The target is a plasmid stabilization protein from Flavobacterium sp.

Target sequence: MEIIFMNSYLRALKKIKNADLILDLNKAIENVENAVTFSEILNVKKLSGFSNCYRIKVNNYRIGLVLDNNVITFVQFEHRKDIYKKFP

Starting nanobody: QVQLVESGGGSVQAGGSLRLSCAASGKTSRIKGMGWFRQAPGKEREGVAALNWGGGRTYYADSVKGRFTVSLDNAKNTVYLQMNSLKPEDTALYYCAASRYPVDEDLAISLFGYWGQGTQVTVSA

Computed backbone of the complex, before any changes:
């Protein structure tokens, strides 16, 4: 799958200091990169009330995604308690 | 899926030079940036130098500016760290690292998802 990383995602990622979380995040991204179809992506859920908005679960964190024309855009990365304040 | 192998470490006296190499193999088309980190005994791993693939800005920690040069040989998928005017404070285990993201002056460790096993650099007074 083709992937775009937005600056909002990269800014959030730069704040992460926990080595185990970084490893688990990298595994989740590899799963996305290696997927042939969107349905192969693990731990994904569609967000109710929004077109083409999804999240991936990584421990207590969430990746906010938008899917458009077979391109996956990583928009936000935040703790599960805070992700929906910032995404969509 | 990306493998990084460092070489070129060793022991030198202060004021000396060393050149580190890091060969990348595997799915290297996913790499957007490469760089070098180091870890001295009892300290946290810190960014040393990095560059973006294909577009040529280089970034350095303040402690190494003017002494170290990072460079890339695209034909060999190999990044280099030329270390001149070495100081005892440069003694550390040096890691090659690669990022699936663009890198910048922050040298943020969290951007780097691929790591080598490290090569030791020891600088004696």
């Amino acid at each position: 799958m083709e992937i775009i990383f937005m600056n909002s995602y990269l800014r959030a990622l730069k704040k992460i200091k926990n080595a185990d979380l970084i490893l688990d995040l990298n595994k989740a991204i590899e799963n996305v990169e290696n997927a042939v179809t969107f349905s192969e992506i693990l731990n994904v859920k569609k967000l109710s009330g929004f077109s083409n908005c999804y999240r991936i679960k990584v421990n207590n964190y969430r990746i906010g995604l938008v899917l458009d024309n077979n391109v996956i855009t990583f928009v936000q990365f935040e703790h599960r308690k805070d992700i929906y304040k910032k995404f969509p | 899926q990306v493998q990084l192998v460092e070489s070129g470490g060793g022991s030198v006296q202060a004021g000396g030079s060393l050149r580190l190499s890091c060969a990348a193999s595997g799915k290297t088309s996913r790499i957007k940036g490469m760089g070098w980190f180091r870890q001295a005994p009892g300290k946290e791993r810190e960014g040393v130098a990095a560059l973006n693939w294909g577009g040529g800005r280089t970034y350095y920690a303040d402690s190494v500016k003017g002494r170290f040069t990072v460079s890339l040989d695209n034909a060999k998928n190999t990044v280099y760290l030329q270390m001149n005017s070495l100081k005892p404070e440069d003694t550390a285990l040096y890691y090659c690292a690669a990022s699936r993201y663009p890198v910048d002056e922050d040298l943020a460790i969290s951007l780097f998802g691929y790591w080598g096993q490290g090569t030791q650099v020891t600088v004696s007074a």

All structures and binding effects described here are predicted by computation, not measured in a laboratory.

The first variant makes two mutations in the nanobody's CDR3 loop, Arg100→His + Gly113→Ala (numbering is sequential along each chain). Arg100 hydrogen-bonds to target Asn26, rests against Ile29 and forms a salt bridge with Glu33, while Gly113 only grazes Asn26. The variant ranks higher and becomes the reference. His100 lies against Ile29 and hydrogen-bonds to Glu33, and Ala113 meets Asn26. Elsewhere, binder Tyr114 gains a hydrogen bond to target Glu30, and binder Arg30 loses its salt bridge to Glu33. Either mutation could be responsible for the gain.

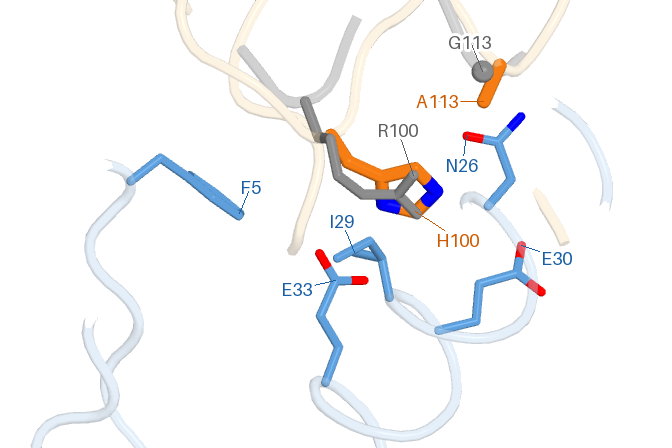
Arg100→His + Gly113→Ala near Asn26, Ile29 and Glu33, with old side chains gray, new ones orange and target residues blue. Here and below, any dashes link polar atoms that lie close in one sampled model; only those that persist from model to model count as bonds in the text.

Tyr101→Phe removes the hydroxyl from a CDR3 residue that nestles among target Phe5, Tyr9, Leu10 and Leu13 and hydrogen-bonds to Tyr9. Predicted affinity falls sharply. No reliable bound structure emerges, but the loss suggests that this mostly greasy patch also needs a polar partner for Tyr9.

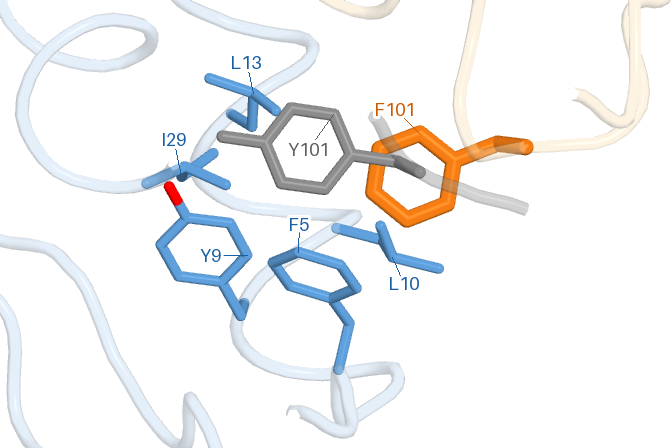
Tyr101→Phe beside target Phe5, Tyr9, Leu10 and Leu13.

Tyr101→His + Glu105→Asp changes the same ring, along with a binder residue that has no lasting target contact. This variant ranks far lower. His101 keeps the tyrosine's neighbors and its hydrogen bond, and Asp105 remains unengaged, so the contacts do not explain the drop.

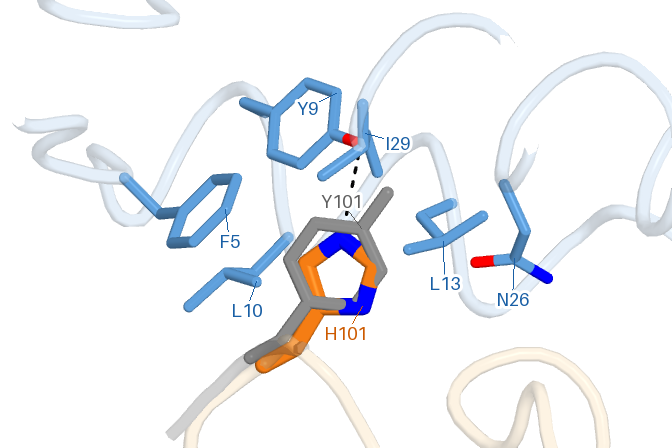
Tyr101→His among target Phe5, Tyr9, Leu10 and Leu13.

Tyr101→Trp + Tyr114→Glu enlarges the ring beside target Tyr9 and replaces the binder's hydrogen-bond partner for Glu30. Predicted binding is greatly reduced, and the complex cannot be modelled with confidence. Tryptophan may be too bulky, and glutamate may be repelled by Glu30.

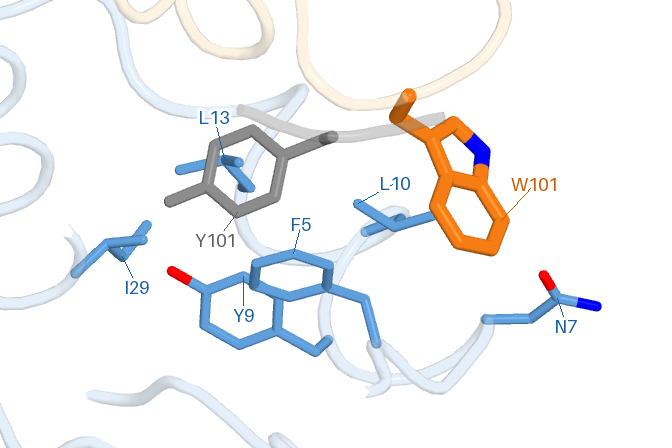
Tyr101→Trp with target Phe5, Tyr9, Leu10 and Leu13.

In Tyr101→Phe + Pro102→Ala, the second mutation replaces a proline that brushes target Phe5 and Leu10. The pair ranks far below the reference, with no dependable placement on the target. Whatever flexibility alanine adds, it does not seem to compensate for the missing hydroxyl.

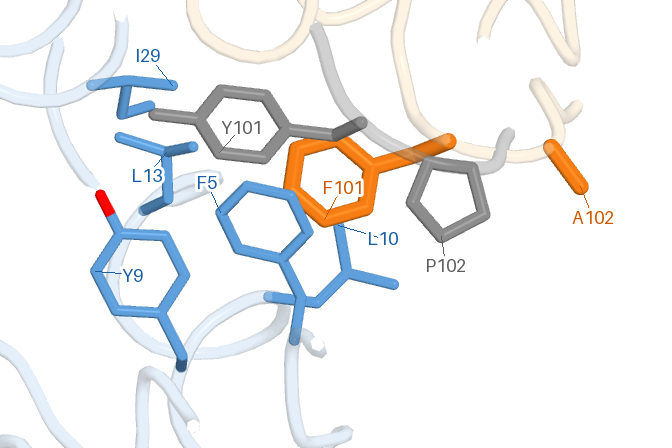
Tyr101→Phe + Pro102→Ala near target Phe5, Tyr9 and Leu10.

Tyr101→Phe + Asp106→Gln combines that ring change with the neutralization of an aspartate salt-bridged to target Lys14. Predicted affinity falls steeply. The structure is too uncertain to read, and since Phe101 does poorly alone, the cost of losing the charge is unknown.

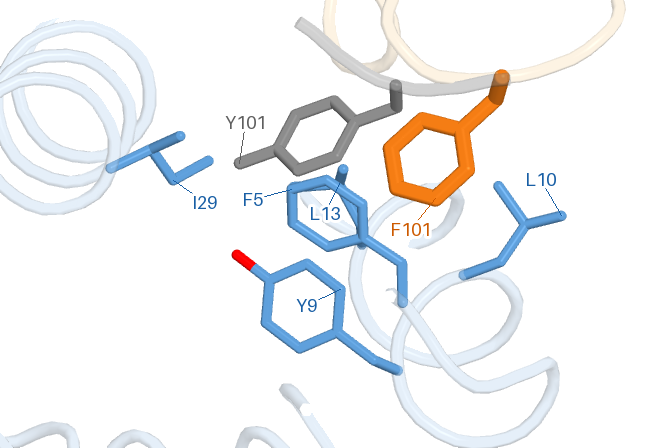
Tyr101→Phe facing target Phe5, Tyr9, Leu10 and Leu13.

Ser110→Glu alters a small CDR3 residue that hydrogen-bonds to the backbone of target Leu13 and touches Ile22. The variant ranks much lower. Glu110 still reaches Ile22, but the backbone bond is gone. Serine's short hydroxyl probably suits this spot in a way that a longer, charged side chain cannot.

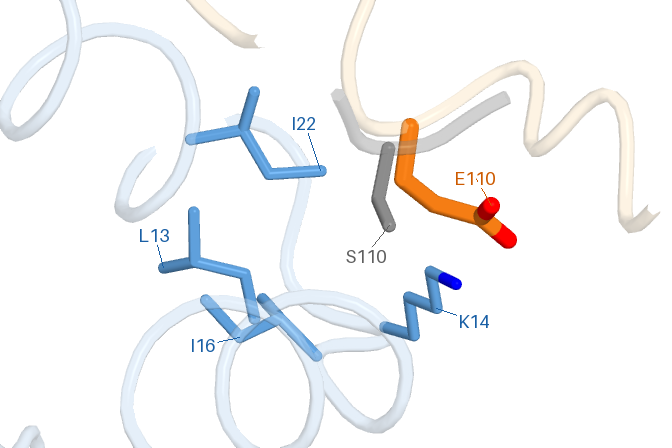
Ser110→Glu beside target Leu13, Lys14, Ile16 and Ile22.

Next comes Tyr101→His + Ala113→Leu, at the binder positions facing target Tyr9 and Asn26. Predicted binding is strongly reduced. Both new residues keep their predecessors' contacts, leaving no visible cause, although leucine may crowd the loop against Asn26.

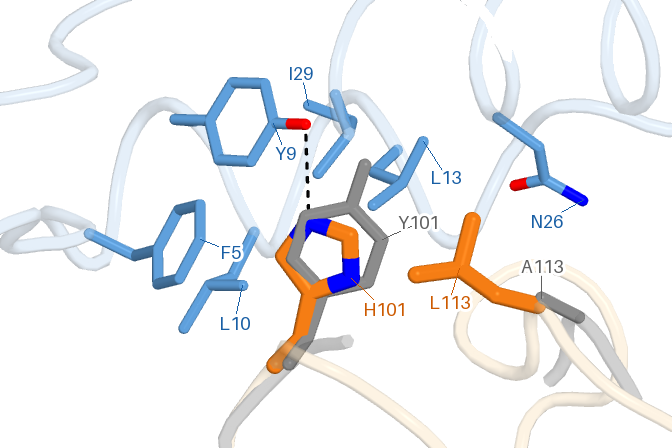
Tyr101→His + Ala113→Leu with target Phe5, Tyr9, Leu13 and Asn26.

His100→Val + Ser110→Ile replaces the residues that hydrogen-bond to target Glu33 and the Leu13 backbone. Predicted affinity falls a long way. Val100 hardly reaches the target, while Ile110 leans on Lys14, Ile16 and Ile22. Both hydrogen bonds vanish, as does the one from binder Tyr114 to target Glu30. New salt bridges from binder Lys27 and Arg30 apparently cannot make up for them.

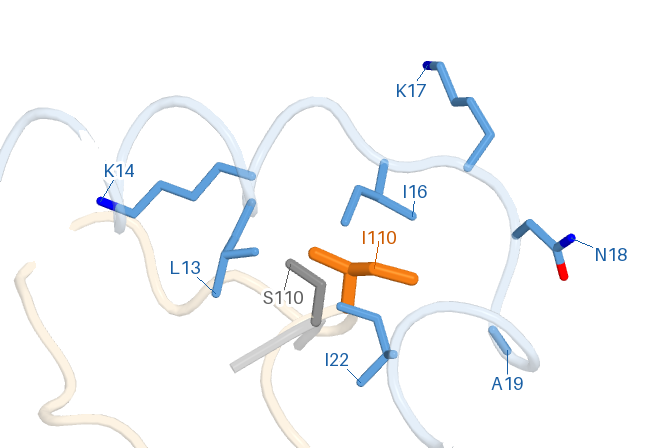
Ser110→Ile near target Leu13, Lys14, Ile16 and Ile22.

Ala113→Gly removes the methyl group resting on target Asn26, restoring the starting residue. Predicted binding is improved, and this becomes the reference. Gly113 scarcely touches Asn26, which now hydrogen-bonds to binder His100, and binder Gln1 reaches target Glu30 and Asn34. Glycine may give its neighbors room to settle. Arg100→His is now the only difference from the start, so it earns the credit for the first gain.

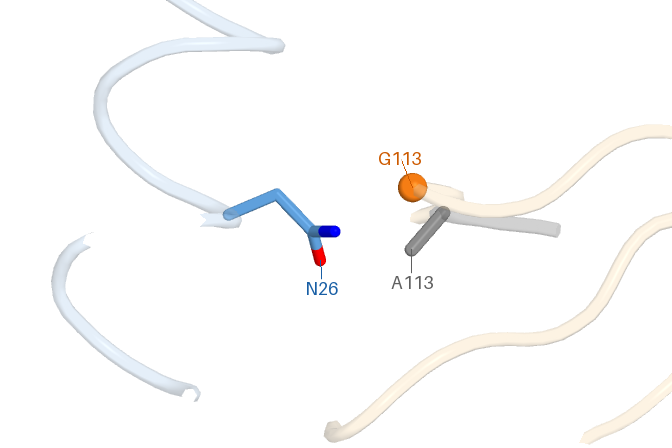
Ala113→Gly next to target Asn26.

Gly113→Gln puts a long polar side chain at that glancing contact with Asn26. It ranks far lower. Gln113 makes its own hydrogen bond to Asn26, but the contacts just gained by His100 and Gln1 disappear. A new bond can apparently cost more than it brings.

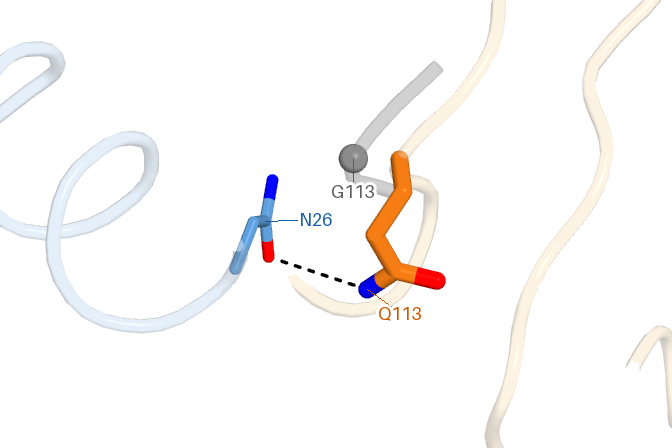
Gly113→Gln next to target Asn26.

Ser110→Pro + Tyr114→Glu changes two hydrogen-bonding residues. In the current reference, Ser110 bonds to the backbone of target Leu13 and Lys14, and Tyr114 to Glu30. Predicted affinity falls markedly. Pro110 touches Lys14 and Ile22 but cannot donate a hydrogen bond, and Glu114 makes no stable contact, perhaps because Glu30 carries the same charge.

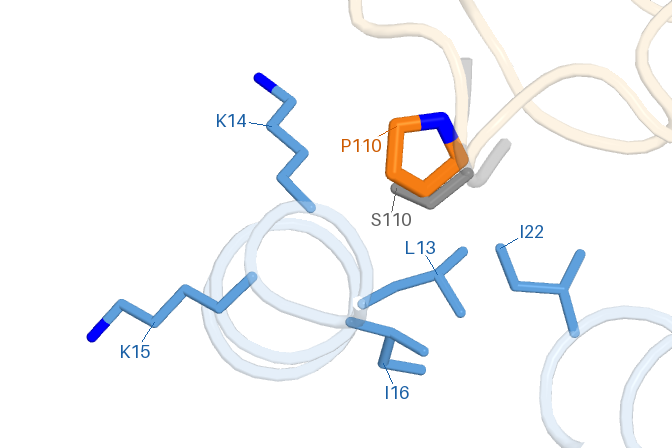
Ser110→Pro beside target Leu13, Lys14, Ile16 and Ile22.

Ser110→Val + Gly113→Val places branched side chains at the serine's backbone contact and beside target Asn26. The result ranks far below the reference. Both valines touch the target, yet the backbone bonds are lost, along with the bond from binder His100 to Asn26. Hydrophobic contact again looks like a poor exchange for well-placed hydrogen bonds.

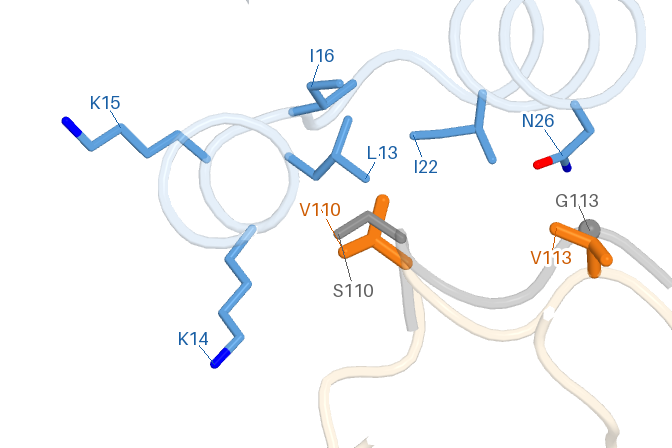
Ser110→Val + Gly113→Val near target Lys14, Ile22 and Asn26.

Arg30→Tyr + Tyr101→His spans two loops. Arg30, in CDR1, hydrogen-bonds to the backbone of target Met1 and lies against Glu33, while Tyr101 occupies the patch around Tyr9. Predicted affinity rises, and both mutations enter the reference. Tyr30 rests on Glu33 and bonds to its backbone, and His101 preserves the ring contacts and the bond to Tyr9. His101 also appeared in two much poorer variants, so context seems to matter. Tyr30, the restored Gly113 or the absence of those earlier partner mutations could make the difference.

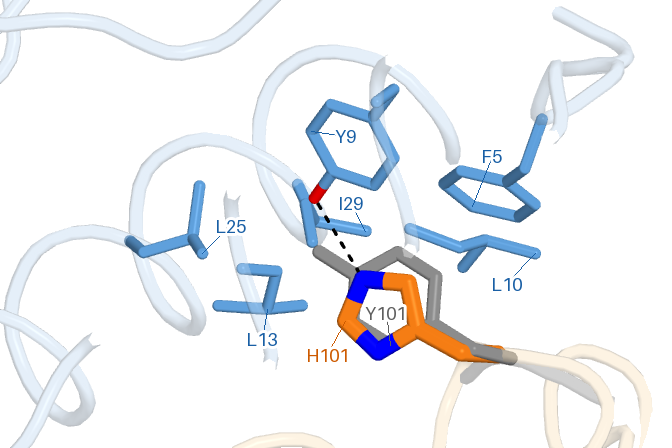
Tyr101→His surrounded by target Phe5, Tyr9, Leu10, Leu13, Leu25 and Ile29.

Lys27→Arg + Phe112→Leu changes binder residues that only skim target Asn34 and Ile22, respectively. Predicted binding is heavily reduced. Arg27 gains a hydrogen bond to Asn34 and Leu112 stays peripheral, but binder His100 and Tyr114 lose contacts with target Asn26, and Ser110 sits less snugly on Leu13. One or both original residues may help position the loops.

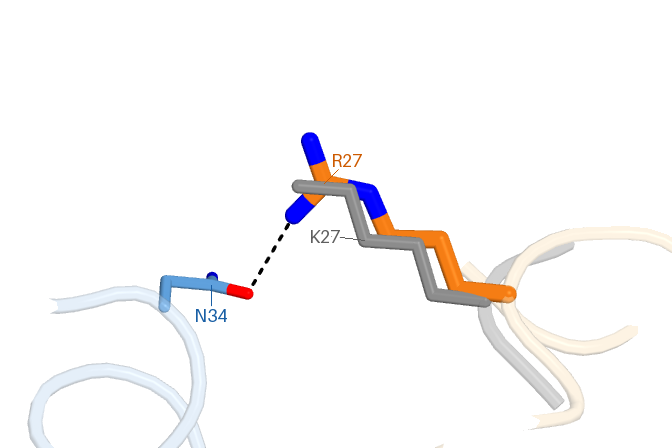
Lys27→Arg beside target Asn34.

His100→Arg restores the starting residue where histidine hydrogen-bonds to target Asn26 and Glu33 and touches Ile29. The variant ranks lower. Arginine recovers its salt bridge with Glu33 but lacks the Asn26 bond, and binder Tyr114 loses its bond to target Glu30. The compact ring seems to fit this network better, despite the acidic surroundings.

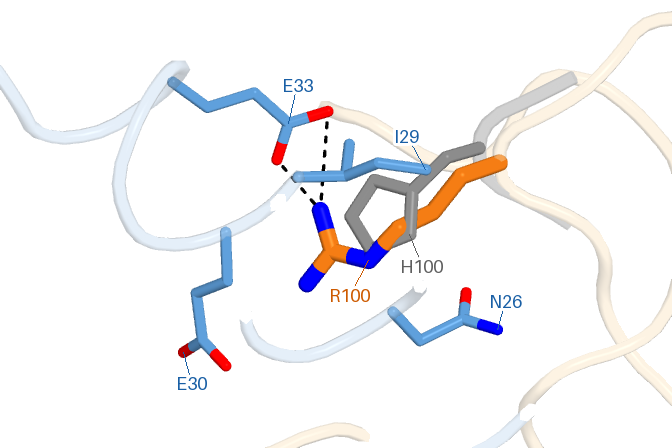
His100→Arg among target Asn26, Ile29, Glu30 and Glu33.

Tyr114→His shrinks a ring that lies across target Asn26 and Glu30 and hydrogen-bonds to the latter. Predicted binding is essentially unchanged, so the reference keeps tyrosine. His114 bonds to Asn26 while binder His100 stops doing so, suggesting a rearrangement of roughly equal value.

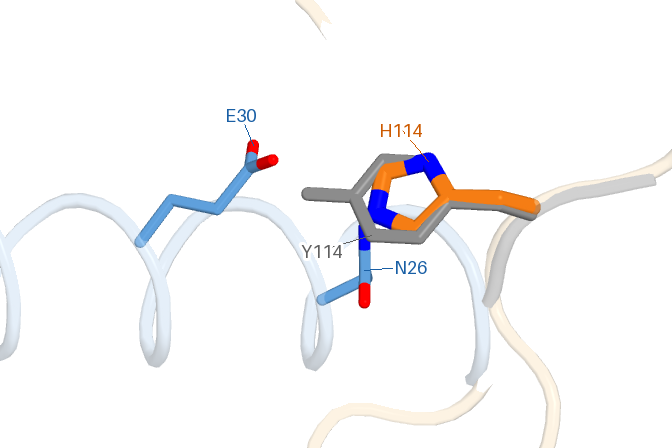
Tyr114→His near target Asn26 and Glu30.

The best design overall is Arg30→Tyr + Arg100→His + Tyr101→His. It ranks far higher than the starting nanobody, and its interface is predicted with confidence.

Final nanobody: QVQLVESGGGSVQAGGSLRLSCAASGKTSYIKGMGWFRQAPGKEREGVAALNWGGGRTYYADSVKGRFTVSLDNAKNTVYLQMNSLKPEDTALYYCAASHHPVDEDLAISLFGYWGQGTQVTVSA

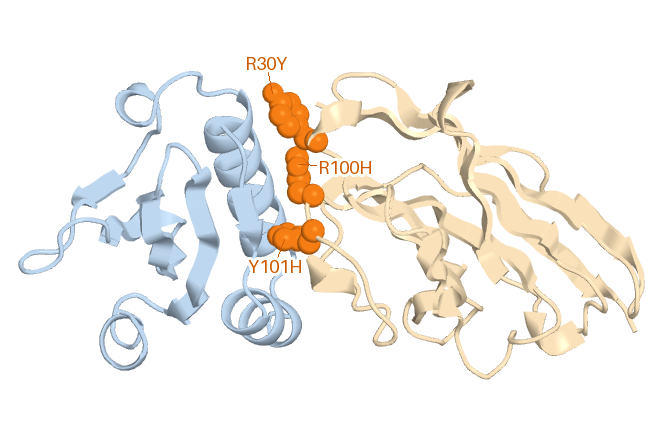
The final complex, with the target pale blue, the nanobody pale orange and the mutated side chains as orange spheres.

Against this target, the predictions favor an interface carried mainly by CDR3. Binder position 101 needs a ring that can fit among target Phe5, Leu10 and Leu13 while hydrogen-bonding to Tyr9: tyrosine, or histidine in a suitable context. At 100, histidine is preferred to arginine, linking target Asn26 and Glu33. Serine does best at 110, where it bonds to the target backbone, and glycine at 113, beside Asn26.

Around that core, binder position 114 accepts tyrosine or histidine, and Tyr30 sits against target Glu33, though its separate contribution is untested. Binder Asp104 and Asp106 pair with target Lys14, which binder Ala108 and Leu111 also touch. The predictions disfavor phenylalanine at 101, larger or nonpolar residues at 110 and added bulk at 113. Variants with tryptophan at 101 or glutamate at 114 also rank poorly, though neither mutation appears alone.